# Stepwise changes to a minibinder against a Clostridium amidase family protein

The target is an N-acetylmuramoyl-L-alanine amidase family protein from Clostridium.

Target sequence: MSYPYTATTKVNVSASSGASTDVCVVTLNIKVTDNTYSGGSSSGGGGGHSGGGGGGGGSTKSSTATSTGSGPAASVPSYVVKDGAWGFDPQTGKWSYVASGAKIANSWAAILNPYADTSKGQEAFSWFRFDVNGNMVTGWFTDTDGNVYFLHNVSDNTLGRMYTGWNWIAGADGKQRCYYFNEVSDGFRGKLMKSTTITDNNGSWTVNQNGEWTVNGVVQVK

Starting binder sequence: MKLTKEQIKKIIKELLKVEDVRDSFSAEELYKMLSKMFEDGKFGKVKMTSKKKNKPFEFLFKVV

The two are predicted to dock like this:
């Protein structure tokens, strides 16, 4: 058997939803490579920056966001990873991401949302965080500079996406509190805002030292 | 998109037609990968390594 090779097949599955019936054709392309017998990838994002040359140079370089520093970069189209692959570990159920031949680790990455409908306001990409082992982070995350972020922690088709703007987040007590994550692409997009007042066209809202929205000093809960 | 258990099993049946996939993964592992892919929204290319064969596989799920 000659490696690598690709097996291609089609599976027609009908998806039914409440308001509509969709016909879904899932095309399965299964790539089997000849270097699989030697085993795993190295850790650390740097090793995969070989410039393997697929997509545009800027996207392979900038969009892996291999920095170990704070929060994601501002520039959207130049930094989005389009041609990587999600790694799934069936033993742990954990996700990772491989781009430019290397597993993203201990860094942020902007990854394309491949079925986003931007005409309906769905974002074309999302920021994700990967820990030192290359595992996708979910929930509260404190970066090395002390800035705090939240990565979506519910399996509702958006698991792991970095929060921006106002969001209700359930605490350990089951009660939800409202937090504001920076929407400005200033190198700290997504950081939790604390001990400040957020002002926009709709009003002013105050968050306490823990980032919780308050009204007259009272933490709002629902 | 949400798929039923039977729809996922239909996809697995097609995956298992590829001999290397059949030799490398259990139906349970494939089910877990597919269900998590749809639940977690990790569409496109999905990579999974067979510990049994120490062999990486790349699955492209293109939804029409």
């Amino acid at each position: 058997m000659s490696y690598p090779y690709t097996a291609t097949t089609k599976v027609n599955v009908s998806a039914s939803s409440g308001a509509s019936t969709d016909v879904c054709v899932v095309t399965l392309n299964i790539k089997v490579t000849d270097n699989t017998y030697s085993g795993g990838s190295s850790s650390g994002g740097g090793g995969g920056h070989s410039g393997g040359g697929g997509g545009g140079g800027g996207s392979t370089k900038s969009s892996t966001a291999t920095s170990t520093g704070s929060g994601p970069a501002a520039s959207v189209p130049s930094y989005v990873v389009k041609d990587g692959a999600w790694g799934f570990d069936p033993q742990t159920g954990k996700w990772s991401y491989v781009a430019s031949g290397a597993k993203i680790a201990n860094s942020w990455a902007a990854i394309l949302n491949p079925y986003a409908d931007t005409s309906k306001g769905q974002e074309a990409f999302s920021w994700f965080r990967f820990d030192v082992n290359g595992n996708m982070v979910t929930g509260w995350f404190t970066d090395t500079d002390g800035n705090v972020y939240f990565l979506h922690n519910v399996s509702d088709n958006t698991l792991g996406r970095m929060y921006t703007g106002w969001n209700w987040i359930a605490g350990a007590d089951g009660k939800q509190r409202c937090y504001y994550f920076n929407e400005v692409s200033d190198g700290f997009r997504g950081k939790l805002m604390k001990s400040t007042t957020i002002t926009d066209n709709n009003g002013s809202w105050t968050v306490n030292q823990n980032g919780e929205w308050t009204v007259n000093g009272v933490v709002q809960v629902k | 998109m949400k798929l039923t258990k039977e729809q996922i099993k239909k996809i697995i049946k097609e995956l298992l037609k590829v001999e290397d996939v059949r030799d490398s993964f259990s139906a349970e592992e494939l089910y877990k990968m597919l269900s998590k892919m749809f639940e977690d929204g990790k569409f496109g290319k999905v990579k999974m390594t067979s510990k049994k064969k120490n062999k990486p596989f790349e699955f492209l799920f293109k939804v029409v």

All structures and effects on binding are computed predictions, untested by experiment.

## Step 1: Proline in place of Lys47, alanine in place of Asn54

With proline in place of the binder's Lys47 and alanine in place of Asn54, the modeled complex seems far more loosely bound. The starting design remains the baseline, the design on which each step builds.

Lys47 forms backbone hydrogen bonds with target Trp86 and Phe88, while Asn54 has no stable contact. The variant cannot be placed reliably on the target. Proline lacks an amide hydrogen and probably disrupts the strand pairing, although neither change is tested alone.

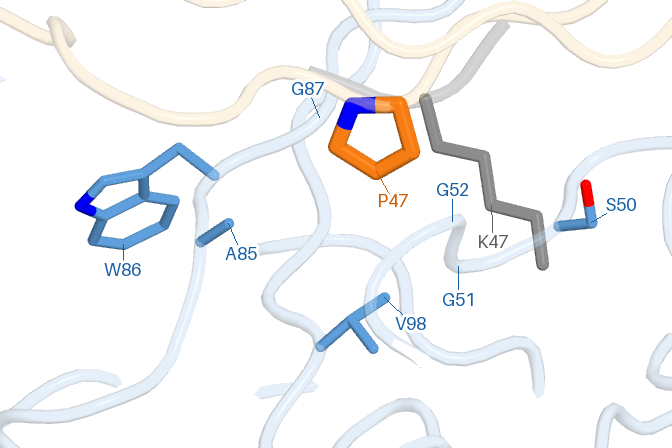
Proline (orange) in place of Lys47 (gray), with target residues in blue, including Ala85, Trp86 and Val98. Each close-up shows one of several predicted models, with close polar atoms joined by dashes; some don't hold up in repeat predictions, and the text doesn't count them.

## Step 2: Threonine in place of Glu39, glycine in place of Lys62

Swap in threonine for Glu39 and glycine for Lys62, and predicted binding ends up much weaker. The baseline stays.

Glu39, in the third helix, bonds backbone to backbone with target Asp156 and Asn157. Lys62, in the second strand, pairs with target Thr27. No dependable bound arrangement emerges for the variant. Threonine tends to suit helices poorly and glycine loosens strands, so either could be responsible.

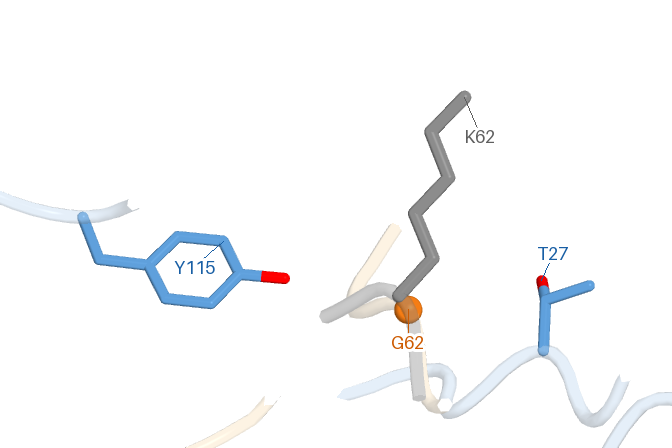
Glycine in place of Lys62, overlaid on the earlier design's pose beside target Thr27 and Tyr115.

## Step 3: Phenylalanine in place of Lys42

For phenylalanine in place of Lys42, the predicted verdict is a severely impaired binder, and the change is dropped.

This loop lysine lies against target Trp86, Trp95 and Met136 and hydrogen-bonds to the backbone of target Leu159. Phenylalanine loses that bond but keeps those neighbors and also presses against target Phe128 and Leu159. The contacts alone do not explain so large a penalty; perhaps the pocket accommodates a flexible chain better than a rigid ring.

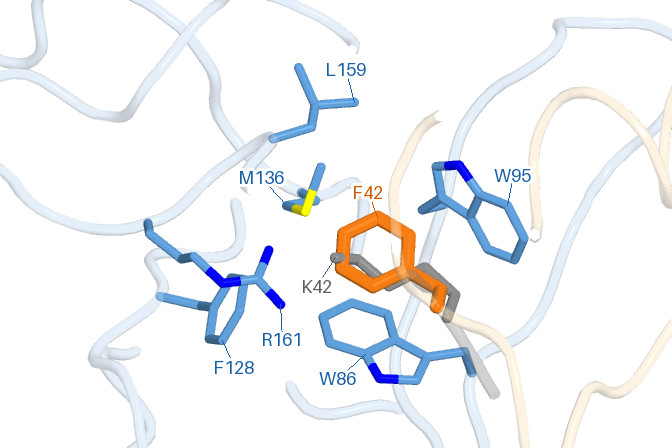
Phenylalanine in place of Lys42, among target Trp86, Trp95, Phe128, Met136 and Leu159.

## Step 4: Aspartate in place of Glu39, methionine in place of Lys45

Aspartate in place of Glu39, with methionine in place of Lys45, is worth a look because it sharply impairs predicted binding. Neither is kept.

In the baseline, Glu39 holds the target loop at Asp156 and Asn157, and Lys45, in the first strand, meets target Ala85 and Trp86. Where the variant sits is uncertain. Aspartate favors helices less than glutamate and may unsettle the backbone, but this step cannot apportion the loss.

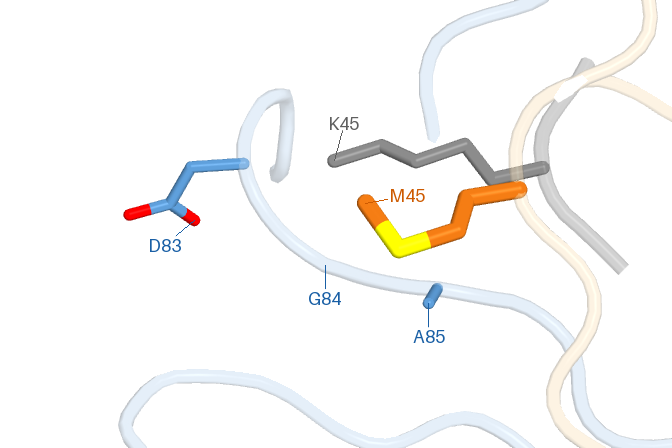
Methionine in place of Lys45, near target Asp83, Gly84 and Ala85.

## Step 5: Leucine in place of Lys47

With leucine in place of Lys47, the target is predicted to be engaged better than by the baseline. This variant becomes the baseline.

Leucine preserves the backbone bonds to target Trp86 and Phe88, while its side chain trades target Ala85 for Tyr37 and Val98. Elsewhere, binder Pro56 gains a backbone bond to target Thr33, and binder Val63 leaves target Tyr115. Leucine plausibly suits its nonpolar neighbors while supporting the pairing that proline would interrupt.

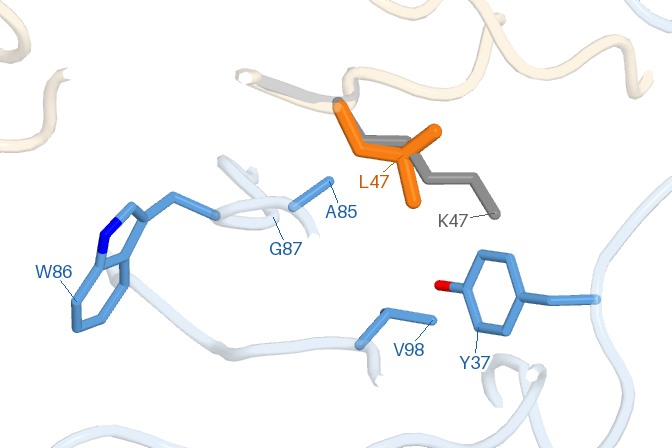
Leucine in place of Lys47, with target Tyr37, Ala85, Trp86 and Val98.

## Step 6: Methionine in place of Lys45

With methionine in place of Lys45, now on its own, the modeled complex seems more loosely bound. Lysine stays.

Both residues touch target Ala85 and pair with target Trp86, so the local contacts offer no explanation. Farther off, binder Met1 and Leu47 lose contact with target Cys24 and Val98, respectively. The milder loss hints that aspartate contributes in step 4, though the baselines differ.

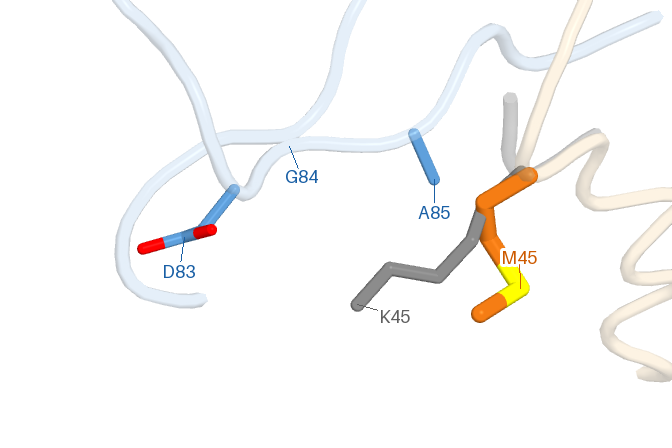
Methionine in place of Lys45, beside target Asp83, Gly84 and Ala85.

## Step 7: Valine in place of Lys32

Swap in valine for Lys32, and the design is expected to be a weaker binder. The baseline stands.

From the third helix, lysine lies along target Phe88 and Pro90 and hydrogen-bonds to the latter's backbone. Valine reaches only Phe88, and binder Pro56 also loses its bond to target Thr33. A short, branched side chain apparently cannot replace lysine's reach and polar tip.

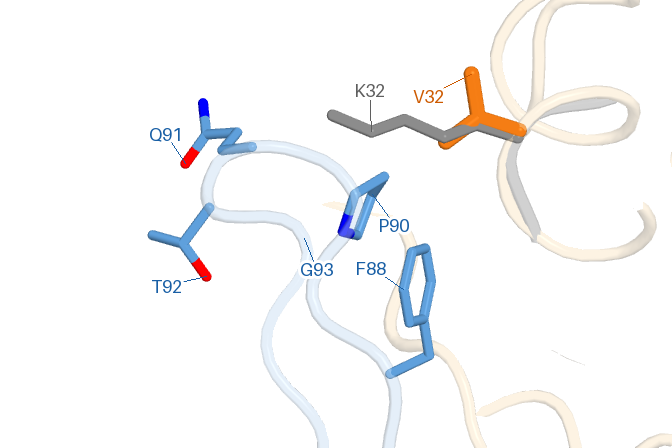
Valine in place of Lys32, near target Phe88, Pro90 and Gln91.

## Step 8: Isoleucine in place of Leu15

For isoleucine in place of Leu15, the computed verdict is a roughly equivalent binder. Leucine is retained.

In the first helix, leucine touches target Leu28 and Ile30, whereas isoleucine touches only Leu28. Among other shifts, binder Ile11 loses target Leu28 and binder Met48 gains target Phe88. This hydrophobic patch seems to tolerate either isomer.

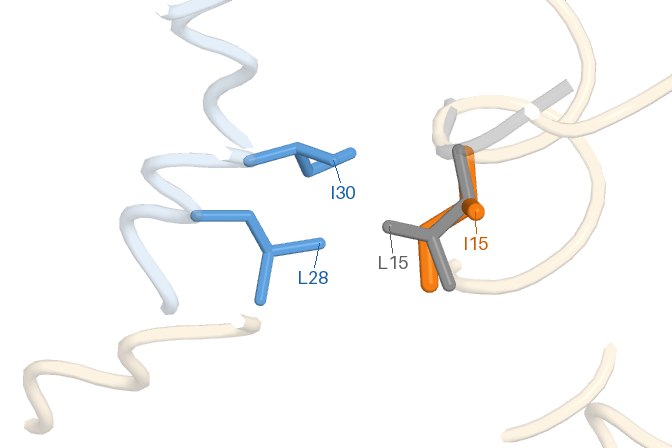
Isoleucine in place of Leu15, with target Leu28 and Ile30.

## Step 9: Glutamate in place of Pro56

Glutamate in place of Pro56 merits a look because it improves predicted binding. It joins Leu47 in the baseline.

Proline rests against target Thr33, Asn35 and Thr36, and glutamate keeps only the backbone bond to Thr33. However, binder Asp20, Leu47 and Met48 gain contacts with target Val32, Ala85 and Phe88, respectively. No salt bridge appears, so the benefit may come from relieving the second strand of a proline and letting the binder settle.

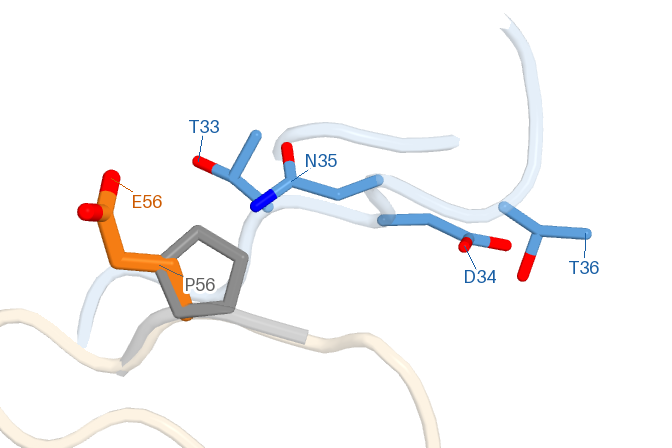
Glutamate in place of Pro56, alongside target Thr33, Asp34, Asn35 and Thr36.

## Step 10: Leucine in place of Val18, arginine in place of Lys45

With leucine in place of Val18 and arginine in place of Lys45, the target is engaged about as well as before in the model. Neither is carried forward.

Loop residue Val18 touches target Ala7, and leucine adds target Tyr5 and Ile30. Arginine keeps lysine's contact with target Ala85 and adds hydrogen bonds to the backbone of target Asp83 and Gly84. Binder Asp20 and Lys32 lose packing against target Tyr5 and Pro90, respectively, which may offset the gains.

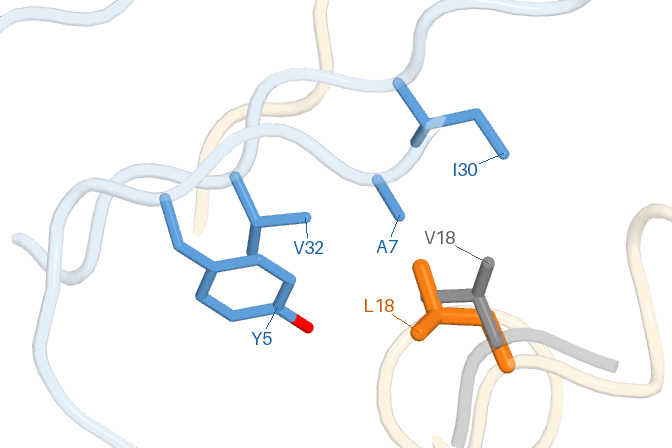
Leucine in place of Val18, with target Tyr5, Ala7, Ile30 and Val32.

## Step 11: Isoleucine in place of Lys32, leucine in place of Phe57

With isoleucine in place of Lys32 and leucine in place of Phe57, the predicted complex seems less tightly bound. Both are set aside.

Leucine preserves phenylalanine's contact with target Val32. Isoleucine, like valine earlier, keeps target Phe88 but loses both the packing and the hydrogen bond at target Pro90. That repetition implicates position 32, without clearing position 57.

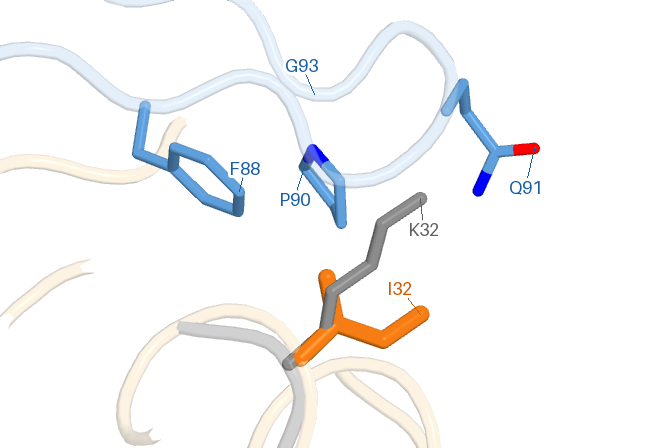
Isoleucine in place of Lys32, near target Phe88, Pro90 and Gln91.

## Step 12: Methionine in place of Lys42, lysine in place of Val64

Swap in methionine for Lys42 and lysine for Val64, and predicted binding ends up stronger. Both enter the baseline.

Methionine keeps lysine's contacts with target Trp86, Trp95 and Met136 but gives up the bond to target Leu159, so losing that bond is unlikely to explain step 3 alone. Nearby, binder Met37 gains contact with target Trp95, and the backbone of binder Phe38 bonds to target Asn157. Lys64 retains valine's backbone pairing with target Val25, though it approaches the like charge of target Lys10. A flexible, uncharged chain in the hydrophobic pocket is a plausible benefit, but neither change can be credited separately.

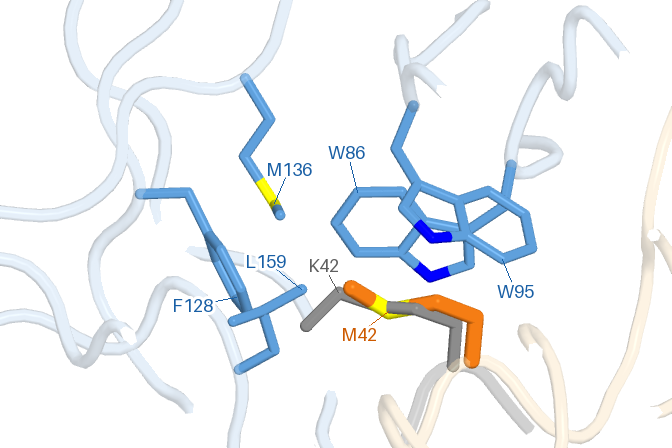
Methionine in place of Lys42, among target Trp86, Trp95, Phe128, Met136 and Leu159.

## Step 13: Histidine in place of Lys2

For histidine in place of Lys2, the predicted verdict is a comparable binder, leaving the baseline unchanged.

This loop lysine has no lasting target contact, and histidine only grazes target Ser16. Binder Glu56 gains a hydrogen bond to target Asn35 without evident benefit. Position 2 appears peripheral.

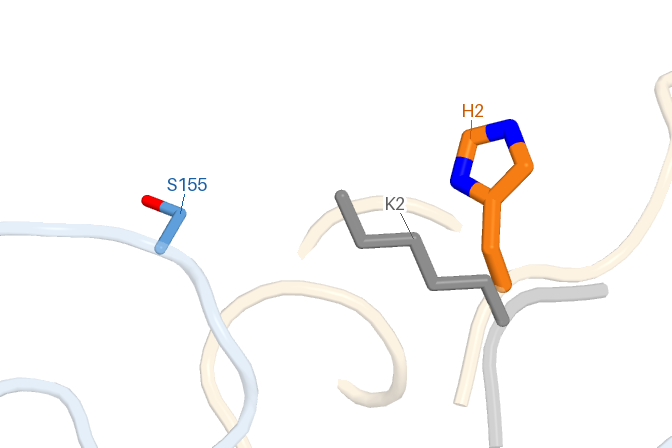
Histidine in place of Lys2, shown with target Ser155.

## Step 14: Threonine in place of Gln7

Threonine in place of Gln7 is worth a look because it hardly moves predicted binding. Glutamine stays.

From the first helix, glutamine touches target Val13 and hydrogen-bonds to its backbone. Threonine keeps only the touch, and binder Ile11 loses contact with the same valine. These lost interactions seem to contribute little.

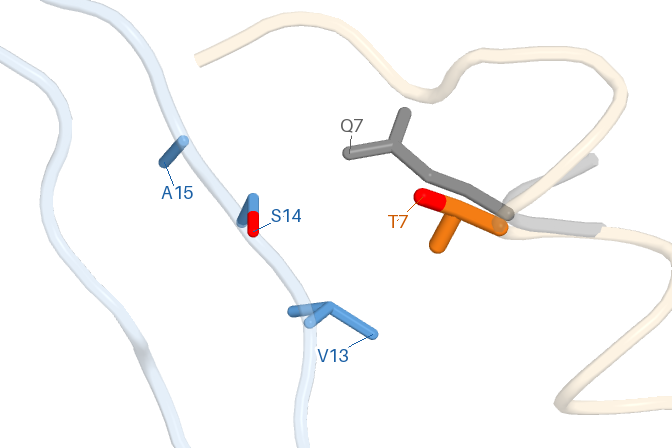
Threonine in place of Gln7, beside target Val13, Ser14 and Ala15.

## Step 15: Histidine in place of Asn54

With histidine in place of Asn54, the target is expected to be engaged about as well as by the baseline. The change is not adopted.

Both residues pair with the backbone of target Asn35. Side-chain contact moves from there to target Thr36, and binder Lys55 leaves target Asp34. The backbone probably matters more here than the side chain.

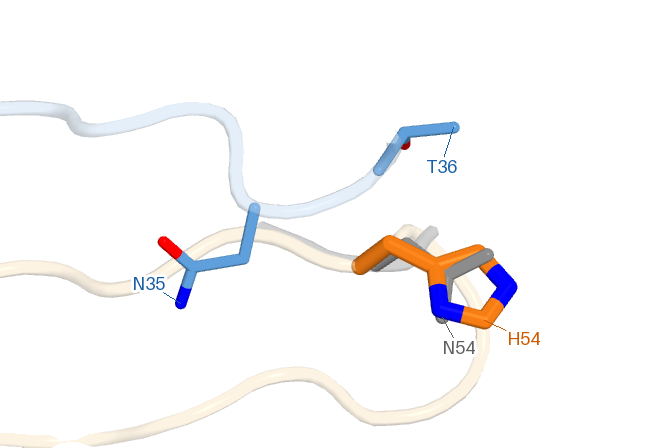
Histidine in place of Asn54, with target Asn35 and Thr36.

## The resulting design and the target's preferences

The best design carries Met42, Leu47, Glu56 and Lys64, and is predicted to bind far better than the starting design.

Final sequence: MKLTKEQIKKIIKELLKVEDVRDSFSAEELYKMLSKMFEDGMFGKVLMTSKKKNKEFEFLFKVK

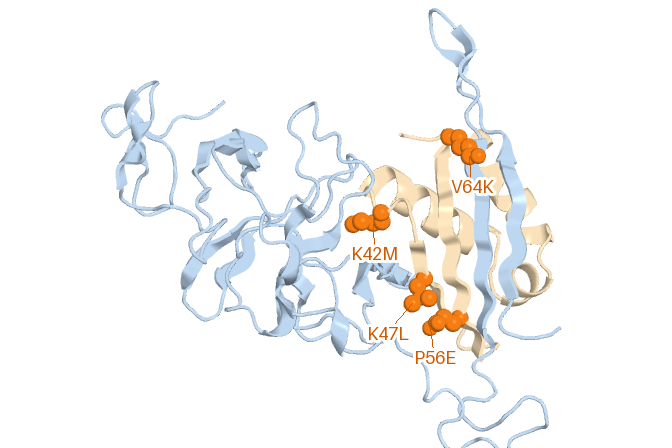
The final complex, with the target pale blue, the binder pale orange and side chains that differ from the start as orange spheres.

The predictions favor a binder that pairs with the target's strands. Binder positions 45 and 47 follow target Trp86 and Phe88, and alternate positions from 54 to 64 run from target Asn35 to Val25. Proline is best avoided in these strands, as perhaps is glycine.

For side chains, the predictions favor leucine at binder position 47, near target Val98. At 42, against target Trp86, Trp95 and Met136, they disfavor phenylalanine and favor flexible methionine, at least alongside Lys64. Position 32 seems to need a long hydrogen-bond donor that reaches target Pro90, which valine and isoleucine cannot supply, and position 45 appears to prefer a positive side chain to methionine. Binder Glu39 and Asp40 hold the target loop from Ser155 to Leu159 and are prudently kept, although 39 is changed only in combination and 40 never. Binder positions 2, 7, 15 and 54 tolerate the single changes tried, and extra contacts alone do not ensure stronger predicted binding.